# Fitting a nanobody to a charged helical surface

A surface that mixes acidic and basic side chains poses an awkward problem: a charge placed to attract one residue may repel its neighbor, and any polar group that gets buried needs a partner to replace water. This largely helical site on a PE domain-containing protein from Nocardia is such a surface, and the binder is a nanobody (VHH).

All structures and outcomes here are computed rather than measured, with each effect drawn from a comparison of predicted interfaces.

Target sequence: MPDNRHEPILPIPADLYRQTGRLYDRIIEFRDELNRIRSGHFDLADSPQSLAVDDLGEPIRPIDANSAALDALDKAEDQLGQVERAVDEARRFSGRLKLTDQADQQREGRLARQRRTERTR

Starting nanobody: EVQLVESGGGLVQPGGSLRLSCAASGFDFRVYAMAWFRQAPGKEREGVSGIRTHNGKTYYADSVKGRFTISSDNAKNTVYLQMNSLRPEDTAVYYCARGYSLFSVASGFTGNVYWGKGTLVTVSS

Folding the sequences together gives this model.
């Protein structure tokens, strides 16, 4: 049975479910940060005389550059919404998974052997 | 703190009209999408209409298109839902909602939507 000695220890499905829960929370944090950035661009839009554009690219008025940035950020917000929904959908299925009793016993045995190996020094 | 206060619900006969209002405070009104959802007894909450306040882009559920109009007064941080040609199946508690984008109301995905307490609309003869 040499192959069994080298097989990786399986993750517990509940741990992956919790990990995707933390990922979901980070997506919400990204959406909150995006909205703070958008708020700043709205403030800039209210003060167009305060803006200038560098000369390194195609000419563009400062108000048009600010509007283009806001349009792009609107798209980012919509895309993050789709990502959030996809992660939520994945969690609906991930939350139903568990290891079989046999797989769980095999996993516990491998962990016990690993702990003994680490202590022999 | 975020506050959403609905008003304008009531009892109306079929074919009648109502205008709902939602006064919003505690956040940058320009940043979020504002929406109306409704929930009839024994049914799931469903999206009705939404508006992206900074550019006026709107969404309407097929069941209300042509009858309902969403609008905002950004100076007052207020969203309105004008409901015309009301039908008995429009009977529901109507909730004002704040979402990150129109995606919430269009898709029915309501993660991280902030909800008002709701206002009851009853359409009956």
């Amino acid at each position: 049975m040499p192959d069994n000695r080298h097989e990786p220890i399986l993750p517990i499905p509940a741990d992956l479910y919790r990990q995707t829960g933390r990922l979901y929370d980070r997506i919400i944090e990204f959406r909150d940060e995006l909205n703070r950035i958008r708020s700043g661009h709205f403030d800039l839009a209210d003060s167009p005389q305060s803006l200038a554009v560098d000369d390194l690219g195609e000419p563009i008025r400062p108000i048009d550059a600010n509007s283009a940035a806001l349009d792009a950020l609107d798209k980012a917000e919509d895309q993050l919404g789709q990502v959030e929904r996809a992660v939520d959908e994945a969690r609906r299925f991930s939350g139903r998974l568990k290891l079989t009793d046999q797989a769980d016993q095999q996993r516990e045995g491998r962990l016990a052997r690993q702990r003994r190996t680490e202590r022999t020094r | 703190e975020v506050q959403l206060v609905e008003s304008g619900g009531g009892l109306v006969q079929p074919g009648g009209s109502l205008r709902l209002s939602c006064a919003a405070s505690g956040f940058d009104f320009r940043v979020y999408a504002m929406a109306w959802f409704r929930q009839a007894p024994g049914k799931e909450r469903e999206g009705v209409s939404g508006i992206r306040t900074h550019n006026g882009k709107t969404y309407y559920a097929d069941s209300v298109k042509g009858r309902f109009t969403i609008s905002s007064d950004n100076a007052k941080n207020t969203v309105y839902l004008q409901m015309n040609s009301l039908r008995p199946e429009d009977t529901a508690v109507y909730y004002c909602a704040r979402g990150y984008s129109l995606f919430s109301v269009a898709s029915g995905f309501t993660g991280n939507v902030y909800w008002g307490k709701g206002t009851l609309v009853t359409v009956s003869s």

Numbering runs sequentially along each chain and follows no antibody scheme. Every replacement is made in the binding loops (CDR1, CDR2 and CDR3) of the running best, initially the starting nanobody.

## CDR3 against the helical face

Binder Ser107 only grazes target Arg85. Is the p.Ser107Trp variant a stronger binder than the running best?

Result: No, it is predicted to be weaker. The variant cannot be placed reliably, so contacts offer no explanation, though an indole may be too bulky here.

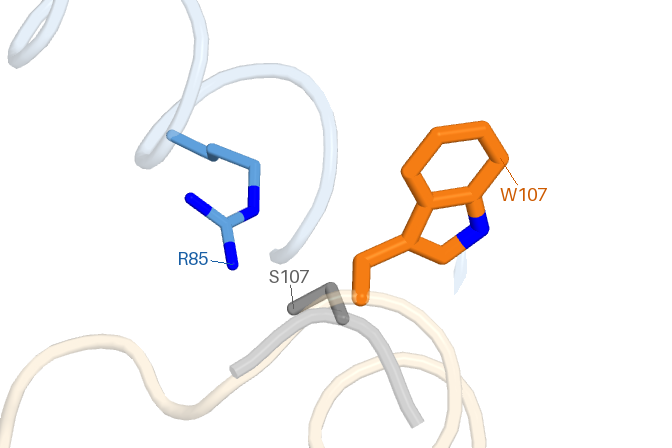
The p.Ser107Trp replacement near target Arg85, with the old side chain gray, the new one orange and the target residue blue. The close-ups each come from a single predicted structure, whose polar contacts are dashed; only those that persist from model to model count as bonds in the text.

Binder Tyr100 rests against target Arg31, Asp32 and Glu77 and hydrogen-bonds to Asp32. Binder Asn112 hydrogen-bonds to target Tyr24 and Glu84 and touches Ile28. Which binds more strongly, the running best or p.Tyr100Trp with p.Asn112Lys?

Result: The running best, by prediction. The variant's position is uncertain. Lost hydrogen bonds are a plausible cause, but neither replacement can be blamed alone.

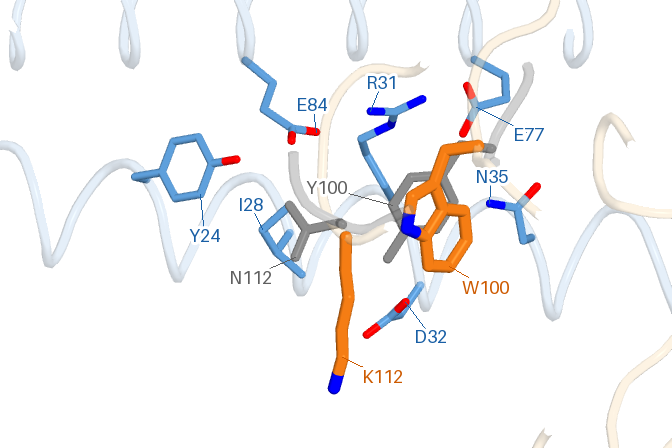
The p.Tyr100Trp and p.Asn112Lys replacements among target Tyr24, Ile28, Arg31, Asp32, Glu77 and Glu84.

Binder Gly111 lightly brushes target Tyr24 and Glu84. Does p.Gly111Phe make a better, worse or equivalent binder?

Result: A worse binder, as modelled. No dependable arrangement emerges; perhaps a purely nonpolar ring suits these acidic surroundings poorly.

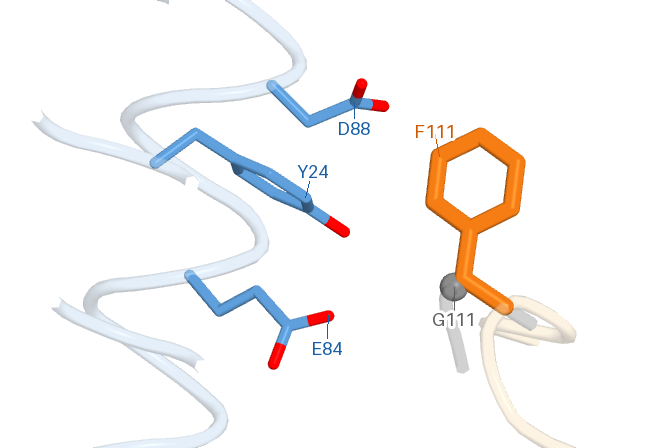
The p.Gly111Phe replacement beside target Tyr24, Glu84 and Asp88.

## The CDR1 and CDR2 contacts

Binder Tyr32, in CDR1, makes only glancing contact with target Asn35. If only improved binding earns a place, does p.Tyr32Gly qualify?

Result: It does not; predicted binding falls sharply, with no trustworthy placement. So slight a contact cannot explain this. The ring may support the loops, whereas glycine adds flexibility.

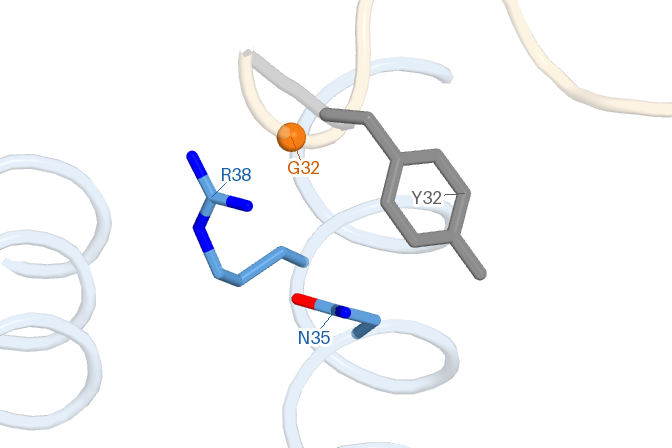
The p.Tyr32Gly variant laid onto the earlier design's pose, with target Asn35 and Arg38.

Binder Arg30, in CDR1, lies against target Phe42 and forms salt bridges with Asp43 and Asp46. Does p.Arg30Ile strengthen the binder's hold?

Result: No, computed binding gets far weaker. The new geometry is unresolved, but isoleucine cannot pair with aspartates, which probably accounts for the loss.

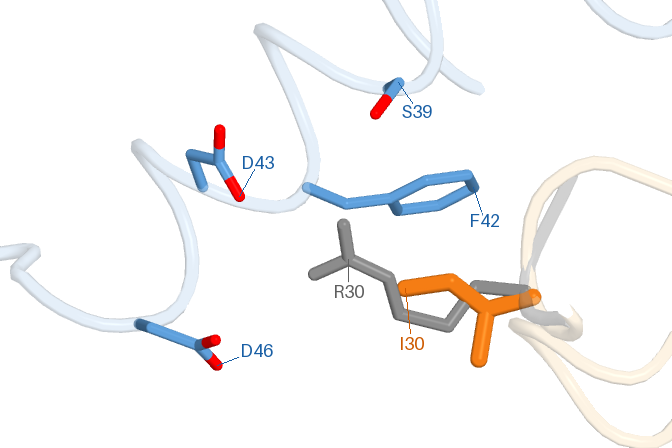
The p.Arg30Ile replacement with target Ser39, Phe42, Asp43 and Asp46.

Binder Tyr32 still sits just within reach of target Asn35. Is the p.Tyr32Gln variant a stronger binder than the running best?

Result: No, it is expected to be weaker, and its placement is doubtful. Glutamine seems to cost less than glycine, suggesting that it fills part of the ring's structural role.

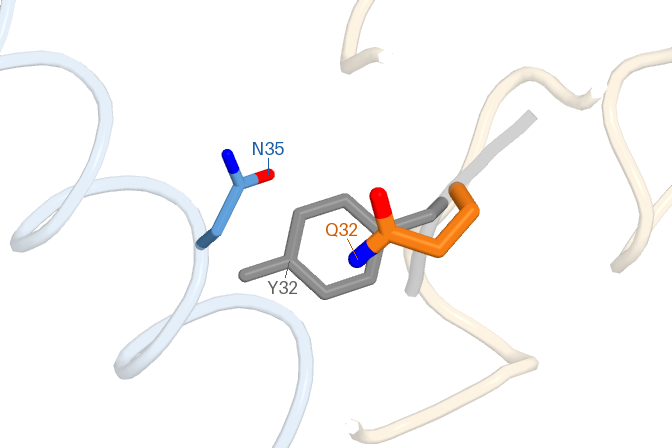
The p.Tyr32Gln replacement next to target Asn35.

Binder Asp28, in CDR1, hydrogen-bonds to target Ser39. Binder Arg52, in CDR2, forms salt bridges with target Asp74 and Asp78, close to the like-charged Arg38. Which binds more strongly, the running best or p.Asp28Met with p.Arg52Asn?

Result: The prediction favors the running best, still the starting nanobody. The variant finds no convincing fit. Either the hydrogen bond or the salt bridges may be missed; their effects cannot be separated.

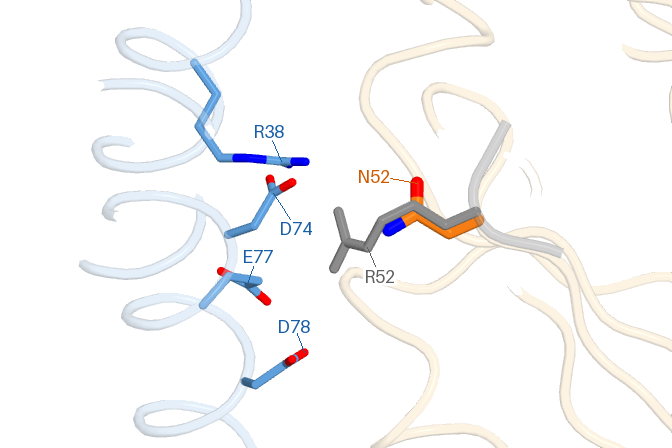
The p.Arg52Asn replacement with target Arg38, Asp74, Glu77 and Asp78.

## Around the middle of the site

Binder Ser101, in CDR3, scarcely reaches target Arg31, Glu77 and Asp78. Does p.Ser101Asp make a better, worse or equivalent binder?

Result: A better binder by prediction, and it becomes the running best. Asp101 forms salt bridges with target Arg31 and Arg85, which apparently outweigh repulsion from nearby Glu77 and Asp78. Binder His54 also gains a hydrogen bond to target Arg38. Meanwhile, binder Tyr100 and Phe103 lose their packing against target Glu77 and Gly81, respectively, and binder Asn112 loses its hydrogen bond to target Tyr24.

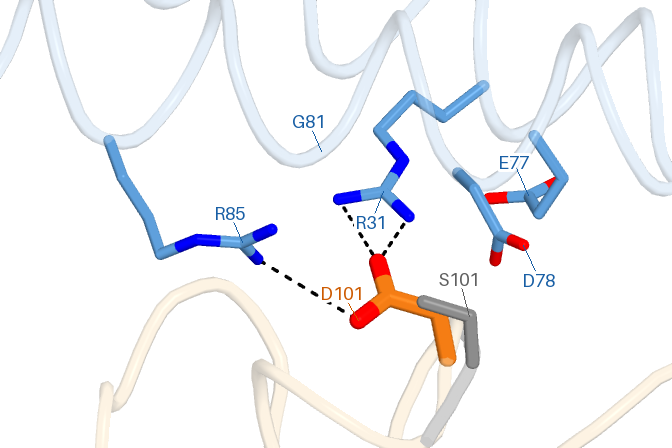
The p.Ser101Asp replacement among target Arg31, Glu77, Asp78 and Arg85.

Binder Asn55, in CDR2, hydrogen-bonds to target Asp74. Does p.Asn55Tyr qualify as an improvement worth keeping?

Result: It does not; predicted binding is about flat. Tyr55 packs against target Asp74 instead. Binder His54 loses hydrogen bonds to target Arg38 and Asp74, binder Asn112 gains them to target Tyr24 and Glu84, and binder Asp101 is no longer close to target Asp78. These changes plausibly cancel.

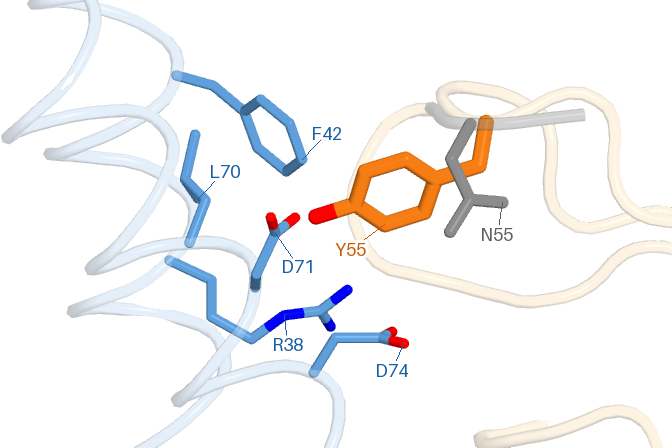
The p.Asn55Tyr replacement near target Arg38, Phe42, Leu70, Asp71 and Asp74.

Binder Tyr32 skims target Asn35, while binder Tyr100 leans on target Arg31 and Asp32 and hydrogen-bonds to the latter. Does p.Tyr32Gln with p.Tyr100Arg strengthen the hold?

Result: No, modelled binding gets far weaker, and the arrangement is unreliable. Since p.Tyr32Gln alone is unfavorable in the starting nanobody, it probably contributes. Arg100 may add repulsion from target Arg31.

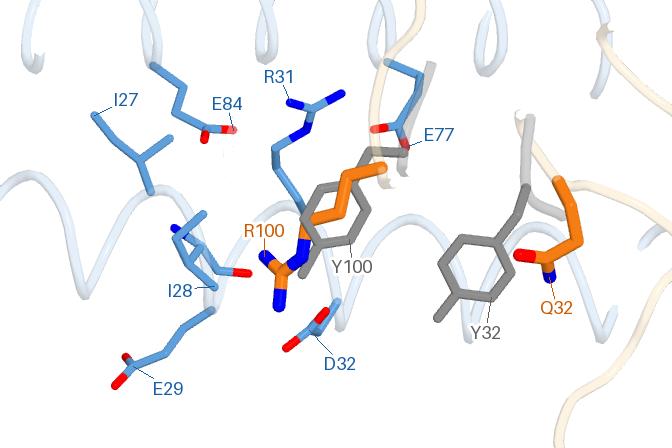
The variant with p.Tyr32Gln and p.Tyr100Arg laid onto the earlier design's pose, near target Ile28, Arg31, Asp32 and Glu77.

Binder Asp101 pairs with target Arg31 and Arg85, close to the acidic Glu77 and Asp78. Is the p.Asp101Leu variant a stronger binder than the running best?

Result: No, it is predicted to be far weaker, so Asp101 stays. Although its contacts cannot be trusted, leucine presumably forfeits the salt bridges and puts hydrocarbon among charged groups.

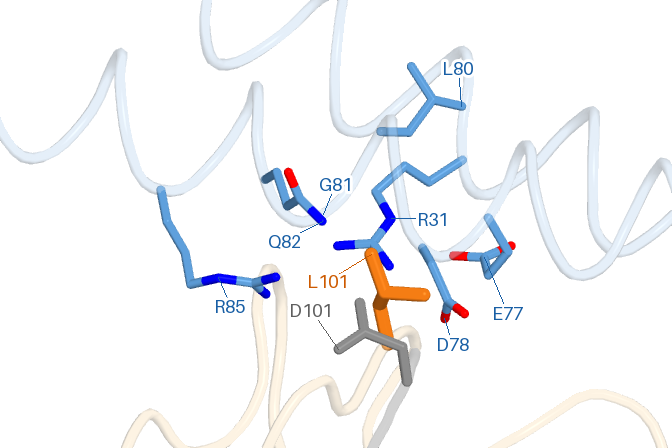
The p.Asp101Leu variant laid onto the earlier design's pose, with target Arg31, Glu77, Asp78 and Arg85.

## The flanks of the site

In CDR3, binder Ser104 hydrogen-bonds to target Arg85, and binder Phe109 lies across target Glu84, Arg85 and Asp88. Which binds more strongly, the running best or p.Ser104Gln with p.Phe109Tyr?

Result: The variant appears stronger in the prediction, and both replacements carry forward. Tyr109 keeps the ring's packing and adds hydrogen bonds to target Tyr24, Glu84 and Asp88, while Gln104 makes no lasting contact. Binder Asn112 regains its hydrogen bond to target Tyr24. The new hydroxyl is a plausible contributor, but neither replacement is tested alone.

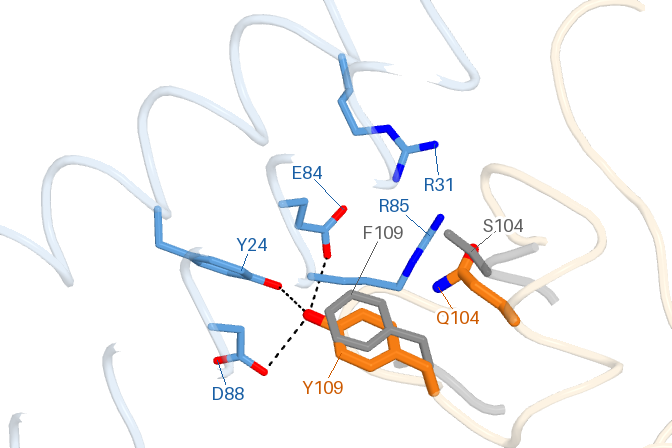
The p.Ser104Gln and p.Phe109Tyr replacements with target Tyr24, Arg31, Glu84, Arg85 and Asp88.

On the opposite flank, binder Arg30 still rests on target Phe42 and pairs with Asp43 and Asp46. Does p.Arg30Gly make a better, worse or equivalent binder?

Result: A far worse binder, as computed. Gly30 has no stable target partner, and the nanobody sits differently. Together with the isoleucine variant, this suggests that the arginine's salt bridges anchor the binder.

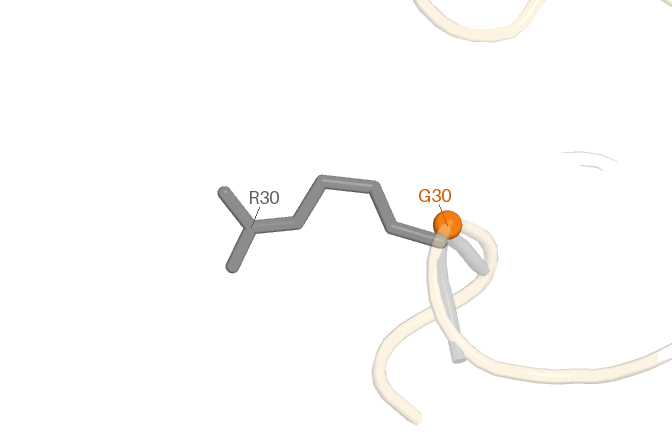
The p.Arg30Gly replacement, with the old binder laid onto the new pose and no target residue near enough to draw.

Binder Gly111, in CDR3, now has no consistent contact with the target. If only a gain in binding counts, does p.Gly111Arg qualify?

Result: It qualifies; predicted binding goes up, and this becomes the running best. Arg111 lies against target Tyr24 and forms a salt bridge with Asp88, despite nearby Arg91. Binder Asn112 loses its packing against target Ile28. Charge pairing may explain why arginine helps where phenylalanine does not, although the two enter different versions of the loop.

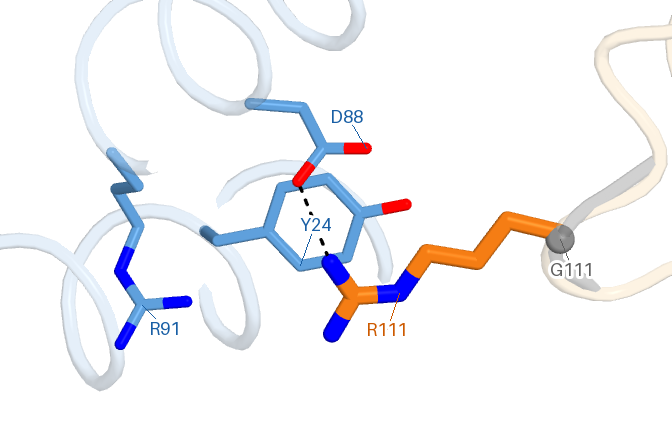
The p.Gly111Arg replacement beside target Tyr24, Asp88 and Arg91.

Binder Ser107, in CDR3, currently makes no persistent target contact. Does p.Ser107Thr strengthen the hold?

Result: No, predicted binding stays roughly where it is, and serine remains. Threonine also leaves the target alone, and this small change seems easier to accommodate than tryptophan.

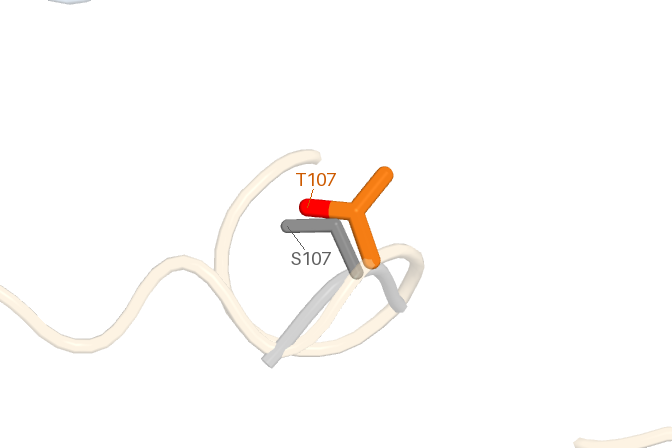
The p.Ser107Thr replacement, with no target residue near enough to draw.

## The whole interface

The overall best design carries p.Ser101Asp, p.Ser104Gln, p.Phe109Tyr and p.Gly111Arg. It is predicted to bind far better than the starting nanobody, with moderate confidence in the modelled interface.

Final nanobody: EVQLVESGGGLVQPGGSLRLSCAASGFDFRVYAMAWFRQAPGKEREGVSGIRTHNGKTYYADSVKGRFTISSDNAKNTVYLQMNSLRPEDTAVYYCARGYDLFQVASGYTRNVYWGKGTLVTVSS

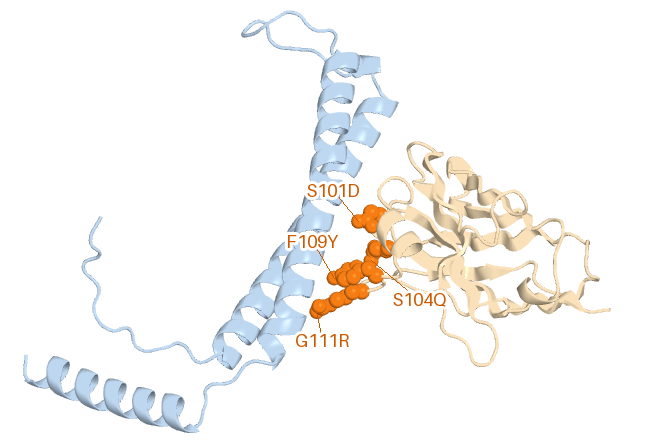
The final complex, with the target pale blue, the binder pale orange and the side chains that differ from the start as orange spheres.

The predictions favor a binder that matches this target's charges patch by patch. On one flank, binder Arg30 meets target Asp43 and Asp46, while binder Val31 and His54 pack against target Phe42. In the middle, they favor an acidic side chain at binder position 101 for target Arg31 and Arg85, alongside binder Tyr100 bonded to target Asp32. On the other flank, they favor a long, positive side chain at binder position 111 for target Tyr24 and Asp88, and a hydrogen-bonding ring at binder position 109, assessed only together with Gln104.

They disfavor removing binder Arg30, replacing binder Tyr32 despite its slight contact, and putting large hydrophobic side chains at binder positions 101, 107 or 111.